# Nanobody designs against a bacterial ribosomal-protein-alanine N-acetyltransferase

Target sequence: MGYKLDKDEIKNGYTTEAVKRGIDIIFNDFKLHRIEANIMPKNKPSLKVVEKLGFYNEGIAYKYLKINGKWEDHIHMVLLNDKV

Starting nanobody, numbered sequentially along the chain: QVQLQESGGGLVQAGGSLRLSCAASGRIDDSYIMGWFRKAPGKEREFVAAILYAIDDTYYADSVKGRFAFSRDNAKNTVYLQMNSLKPEDTAVYYCVAVNVFRAYRYGSNEGYYWGQGTQVTVSS

Predicted starting complex, target first:
Amino acid sequence: MGYKLDKDEIKNGYTTEAVKRGIDIIFNDFKLHRIEANIMPKNKPSLKVVEKLGFYNEGIAYKYLKINGKWEDHIHMVLLNDKV
Amino acid sequence: QVQLQESGGGLVQAGGSLRLSCAASGRIDDSYIMGWFRKAPGKEREFVAAILYAIDDTYYADSVKGRFAFSRDNAKNTVYLQMNSLKPEDTAVYYCVAVNVFRAYRYGSNEGYYWGQGTQVTVSS
């Protein structure tokens, strides 16, 4: 609880770096060929993070998950590992 | 430091289900991957499933996709692996892993990895 910083501003930079390092592990250590991030269109912070990292929009999964009693669309964002 | 305790393994017939649990002690935040690996006799340890906490997204090895489901309970600091439609080739010791992505990046592949002791899953014909 000792944080005094603006969570949204710091979370965006921290989150982008965590995702970048996490992808390196998933591709290089876990040997996955493909990462899919399924993100609600209204979740702009998450979309911004994966777009910065080179994910591609492969389409919309209509009514993909039920969240708070409602089936929500998700955008399929994809990154491929060409080295596996 | 993170310590992990797996549970839920056992003997099950082919086509059956098991649910593995992995309780973490220590702080697990958005800098972590939580995952499952397995080691069968005569085979190398292989990736099964993981979640990247920073974007709350899950990944599966092709061999388990559609059959296994990864989930988490943040209040209990626990992750789960629901294993359905089990096959004899799923027989292995299943290990939970936590990876701090910044430590693993900064200090190399042995740093930032925290492993459980494993739980045996045996699937009979």

All structures and effects on binding described here are computational predictions, not experimental measurements.

## Val101Leu

Changing Val101 to leucine in CDR3 gave a design far inferior by the score to the starting nanobody, which remained the template. The valine had rested against target Ala18, Arg21, Gly22 and Ile25, whereas the variant could not be placed reliably. Leucine is also hydrophobic but reaches farther, and the earlier contacts alone did not explain so large a loss.

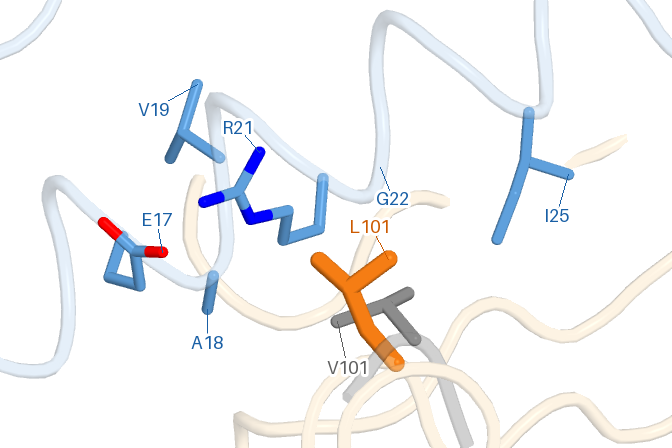
Val101Leu overlaid on the earlier pose near target Ala18, Arg21, Gly22 and Ile25, with the old side chain in gray, the new in orange and target residues in blue. Here and below, any dashes link polar atoms that lie close in one sampled model; the text counts only contacts that most of the models share.

## Arg27Phe, Tyr59Phe and Tyr105Phe

Together, Arg27Phe, Tyr59Phe and Tyr105Phe left the score about level, and the template was kept. CDR1 position 27 made no lasting contact in either form. In CDR2, Phe59 covered target Ile26, Leu32 and Ile35 as tyrosine had, suggesting that the ring mattered more than the hydroxyl. CDR3 position 105 lost its contact with target Arg21, while binder Leu52 gained one with Gly22.

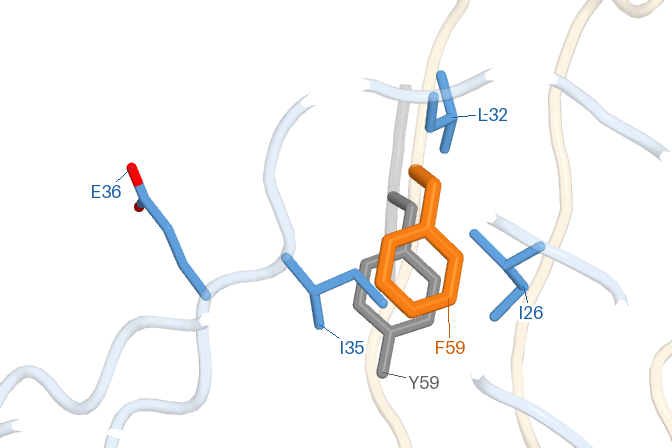
Tyr59Phe beside target Ile26, Leu32, Ile35 and Glu36.

## Arg27His, Ile33Asn and Tyr59Pro

The design combining Arg27His, Ile33Asn and Tyr59Pro was greatly inferior and was discarded. It had no dependable binding pose. Position 27 had made no stable contact, but CDR1 Ile33 had covered target Gly22, Ile25, Ile26 and Phe30, and Tyr59 an adjoining hydrophobic patch. A polar amide suits such a surface poorly, and proline both removes the aromatic ring and constrains the backbone, although no single change could be blamed.

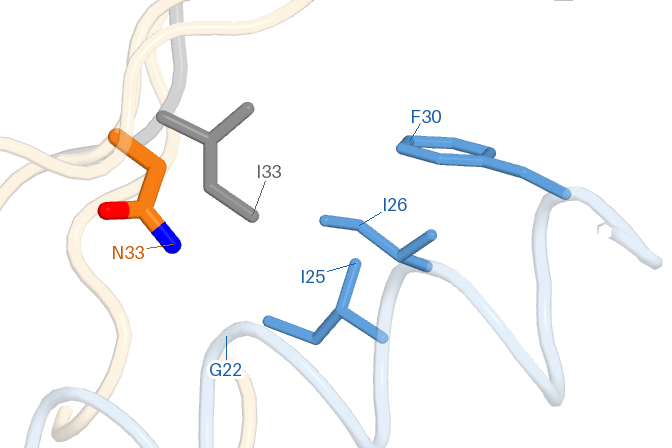
Ile33Asn beside target Gly22, Ile25, Ile26 and Phe30.

## Ile33Leu

Ile33Leu was comparable to the template and was not adopted. Leucine retained target Gly22, Ile26 and Phe30 but no longer reached Ile25, and binder Leu52 lost contact with Ile26. A hydrophobic side chain of the same size apparently served despite its different branching.

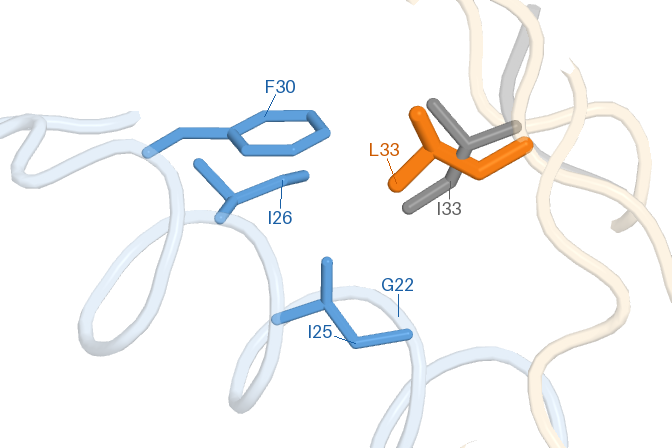
Ile33Leu beside target Gly22, Ile25, Ile26 and Phe30.

## Ser31Gly, Asp57Ser and Val101Leu

With Ser31Gly, Asp57Ser and Val101Leu, the design was superior by the score and became the template. Leu101 lay against target Ala18, Arg21 and Gly22, giving up Ile25 but adding a backbone hydrogen bond to Arg21. In CDR1, Gly31 grazed target Ala18 as well as Tyr14, which serine had brushed. In CDR2, Asp57 had skirted target Glu36 and Ala37, whereas serine skirted only Ala37.

Removing a negative charge near Glu36 may have relieved repulsion, and glycine may have let CDR1 adjust. Because Val101Leu alone had fared so poorly, its effect seemed to depend on one or both accompanying changes.

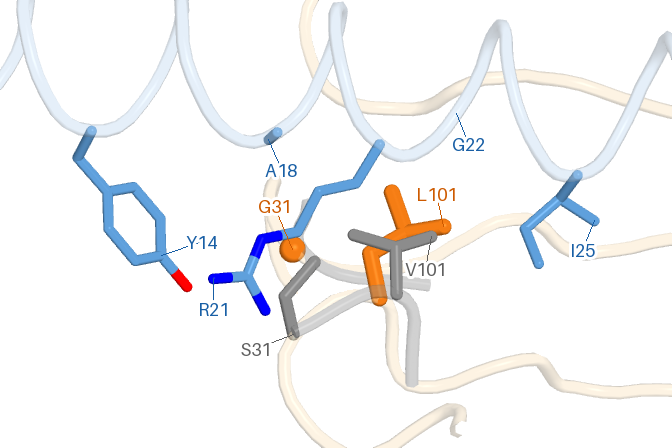
Val101Leu and Ser31Gly with target Tyr14, Ala18, Arg21, Gly22 and Ile25.

## Tyr113Gln

Tyr113Gln in CDR3 proved far inferior, so tyrosine was retained. It had formed a hydrogen bond to target Asp29, while the glutamine variant yielded no trustworthy placement. Glutamine can also donate hydrogen bonds, so the loss suggested a need for the reach or rigidity of an aromatic ring.

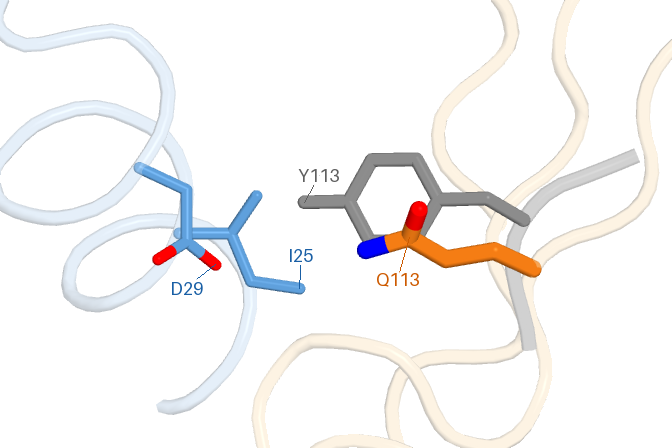
Tyr113Gln near target Ile25 and Asp29.

## Asp30Tyr, Leu101Phe and Phe102Thr

Introducing Asp30Tyr, Leu101Phe and Phe102Thr made the design markedly inferior, and none was carried forward. Its position on the target was uncertain. In the template, CDR1 Asp30 had only brushed target Tyr14, Thr15 and Ala18, Leu101 had fitted over Ala18, Arg21 and Gly22, and CDR3 Phe102 had spanned Tyr14, Glu17, Ala18 and Arg21. New rings at 30 and 101 may have crowded this helix, and threonine could cover little of it, but these effects were not separated.

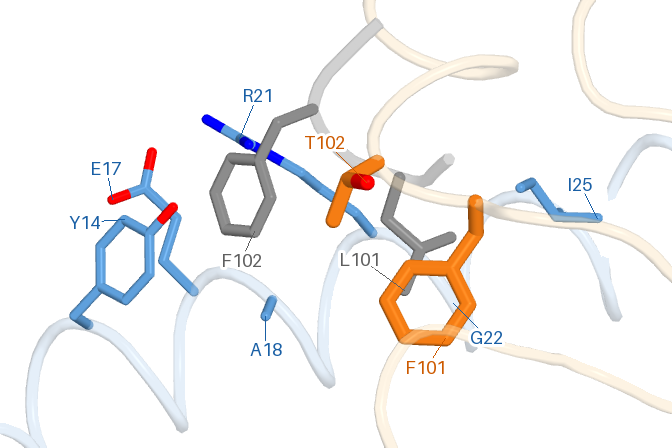
Leu101Phe and Phe102Thr along target Tyr14, Glu17, Ala18, Arg21, Gly22 and Ile25.

## Ser57Val

By the score, Ser57Val was inferior to the template and was dropped. Valine made fuller contact with target Ala37 than serine had, so added packing did not account for the result. This site beside a target strand may prefer a small polar group to a branched hydrophobic one.

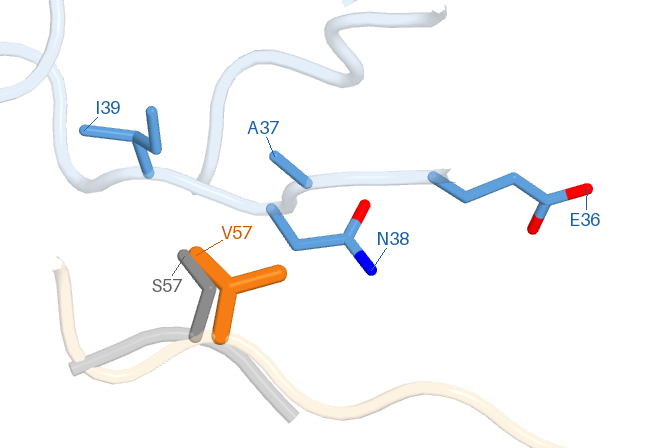
Ser57Val beside target Glu36, Ala37, Asn38 and Ile39.

## Tyr113Trp

Tyr113Trp produced a superior design, which replaced the template. The hydrogen bond to target Asp29 gave way to packing against Ile25, Asp29 and Phe30. Elsewhere in CDR3, Arg106 gained a salt bridge with target Asp29, and Tyr107 contacted that residue and formed a backbone hydrogen bond to it. The broader indole probably covered the hydrophobic helix face better while its neighbors satisfied the carboxylate.

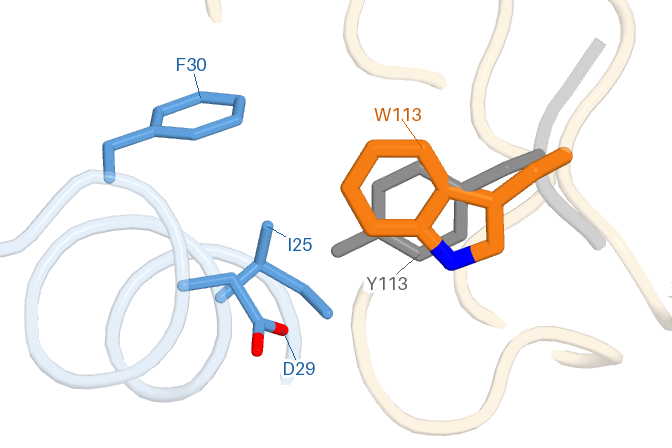
Tyr113Trp beside target Ile25, Asp29 and Phe30.

## Leu101Val

The reversion Leu101Val was inferior, and leucine stayed. Valine regained target Ile25 but lacked the backbone hydrogen bond to Arg21, and binder Arg106 lost its salt bridges with target Asp24 and Asp29. Leucine thus helped in this background, perhaps by positioning CDR3, although it had been harmful in the starting sequence.

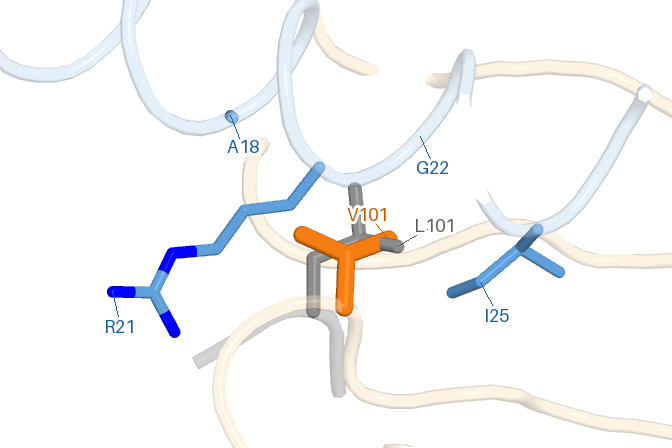
Leu101Val beside target Ala18, Arg21, Gly22 and Ile25.

## Ala50Tyr

Ala50Tyr, in CDR2, was superior and was adopted as the template. Alanine had reached only target Phe30, whereas tyrosine lay against Ile26, Phe30 and Leu32, probably filling space over this hydrophobic patch. Binder Tyr59 shifted from target Ile26 and Ile35 to Arg34 and Glu36, losing a hydrogen bond to the Glu36 backbone. Binder Val99 also gained contact with target Ile25.

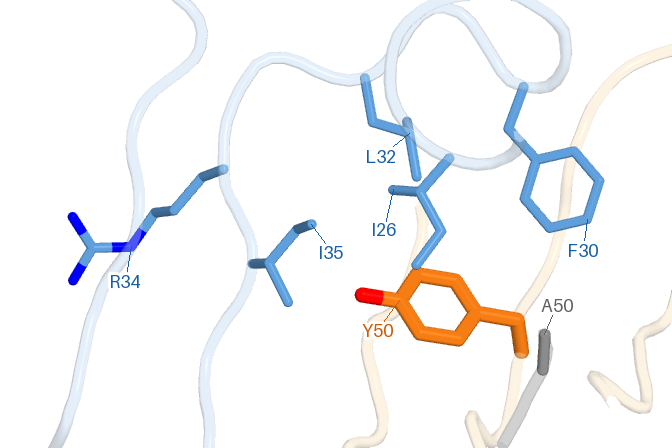
Ala50Tyr among target Ile26, Phe30, Leu32, Arg34 and Ile35.

## Ser57Arg

A far inferior score followed Ser57Arg, which was rejected. In this template, serine formed a hydrogen bond to the backbone of target Glu36. Arginine replaced it with packing and a salt bridge to Glu36, plus a hydrogen bond to target Tyr64, and binder Asp29 gained contact with target Tyr14. However, binder Ile55, Tyr59 and Val99 lost their respective contacts with target Val50, Arg34 and Ile25. The long side chain may have displaced the binder enough to outweigh its favorable charge.

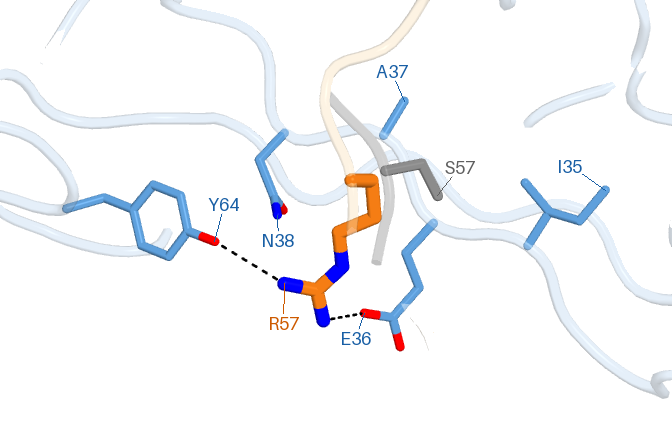
Ser57Arg near target Ile35, Glu36, Ala37, Asn38 and Tyr64.

## Phe102Trp

Phe102Trp was neither appreciably superior nor inferior, and phenylalanine was kept. Tryptophan covered the same target residues, Tyr14, Glu17, Ala18 and Arg21, and added a hydrogen bond to Tyr14. Either ring appeared sufficient, possibly because the extra bond only replaced one with water.

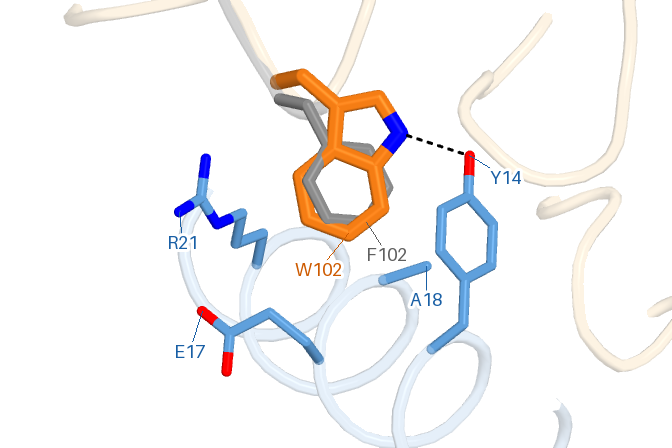
Phe102Trp along target Tyr14, Glu17, Ala18 and Arg21.

## Trp113Glu

Trp113Glu rendered the design inferior, leaving the template unchanged. Packing against target Ile25, Asp29 and Phe30 disappeared, and the new carboxylate sat close to that of Asp29. Lost hydrophobic coverage and charge repulsion probably both contributed.

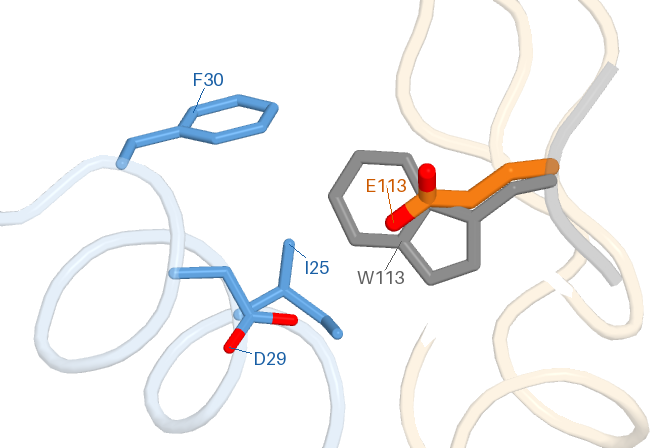
Trp113Glu near target Ile25, Asp29 and Phe30.

## Ile33Pro

The Ile33Pro design was inferior by a wide margin and was set aside. Isoleucine had bridged target Gly22, Ile25, Ile26 and Phe30, but no credible pose emerged with proline. Its short ring and missing backbone amide hydrogen may have reduced packing and distorted the end of CDR1, consistent with the tolerance of leucine here.

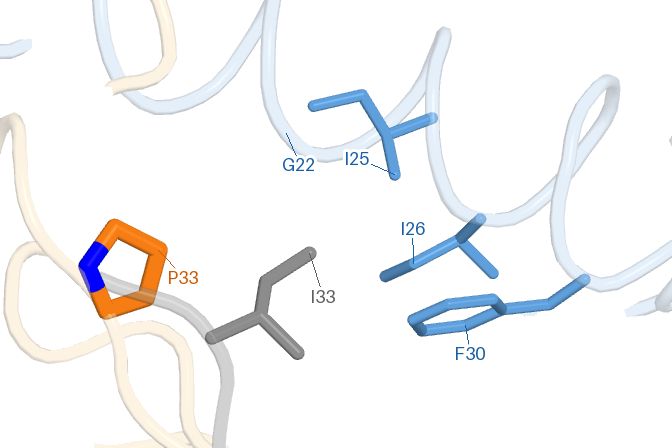
Ile33Pro beside target Gly22, Ile25, Ile26 and Phe30.

## Tyr105Phe

Tyr105Phe scored on a par with the template and was not retained. Tyrosine had rested on target Asp24, whereas phenylalanine merely grazed Arg21. Together with the earlier combination containing this change, the result suggested that the hydroxyl and its position's contacts contributed little.

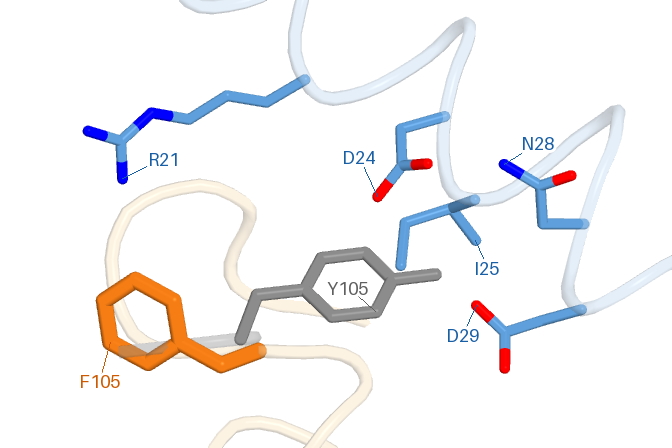
Tyr105Phe near target Arg21, Asp24, Ile25, Asn28 and Asp29.

## Final design and the preferences of the target

The best design carried Ser31Gly, Ala50Tyr, Asp57Ser, Val101Leu and Tyr113Trp. It was far superior by the score to the starting nanobody, and its interface was predicted with confidence.

Final sequence: QVQLQESGGGLVQAGGSLRLSCAASGRIDDGYIMGWFRKAPGKEREFVAYILYAIDSTYYADSVKGRFAFSRDNAKNTVYLQMNSLKPEDTAVYYCVAVNLFRAYRYGSNEGWYWGQGTQVTVSS

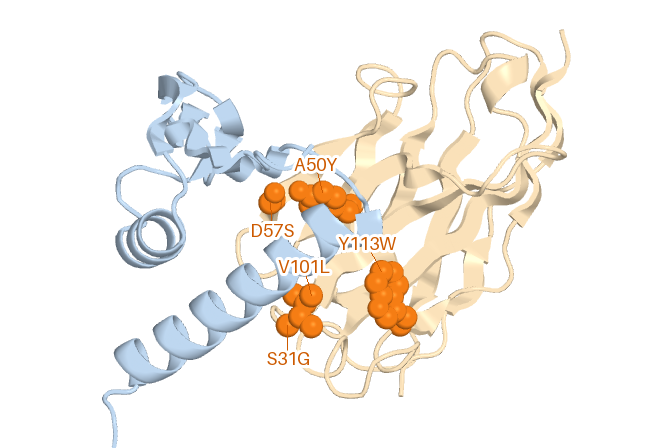
The final complex, with the target in pale blue, the binder in pale orange and side chains that differ from the start as orange spheres.

The predictions favor broad hydrophobic coverage of target Ile25, Ile26, Phe30 and Leu32. This came from isoleucine at binder position 33, where leucine was tolerated, and large aromatics at 50 and 113, supported by Val99 and framework Phe37 and Phe47. Farther along the helix, they favor an aromatic at 102 over target Tyr14 to Arg21, and leucine at 101 when accompanied by Gly31 and Ser57. Beside the target strand, serine at 57 suited the Glu36 backbone, flanked by binder Tyr59 and by Ile55, which contacted target Val19, Ala37, Val50 and Phe55.

The predictions disfavor proline at 33, glutamine or glutamate at 113, and valine or arginine at 57. Asparagine at 33, proline at 59, phenylalanine at 101 and threonine at 102 also warrant caution, though each was tried only in combination. An extra hydrogen bond or salt bridge did not by itself ensure better predicted binding, particularly when surrounding packing was lost.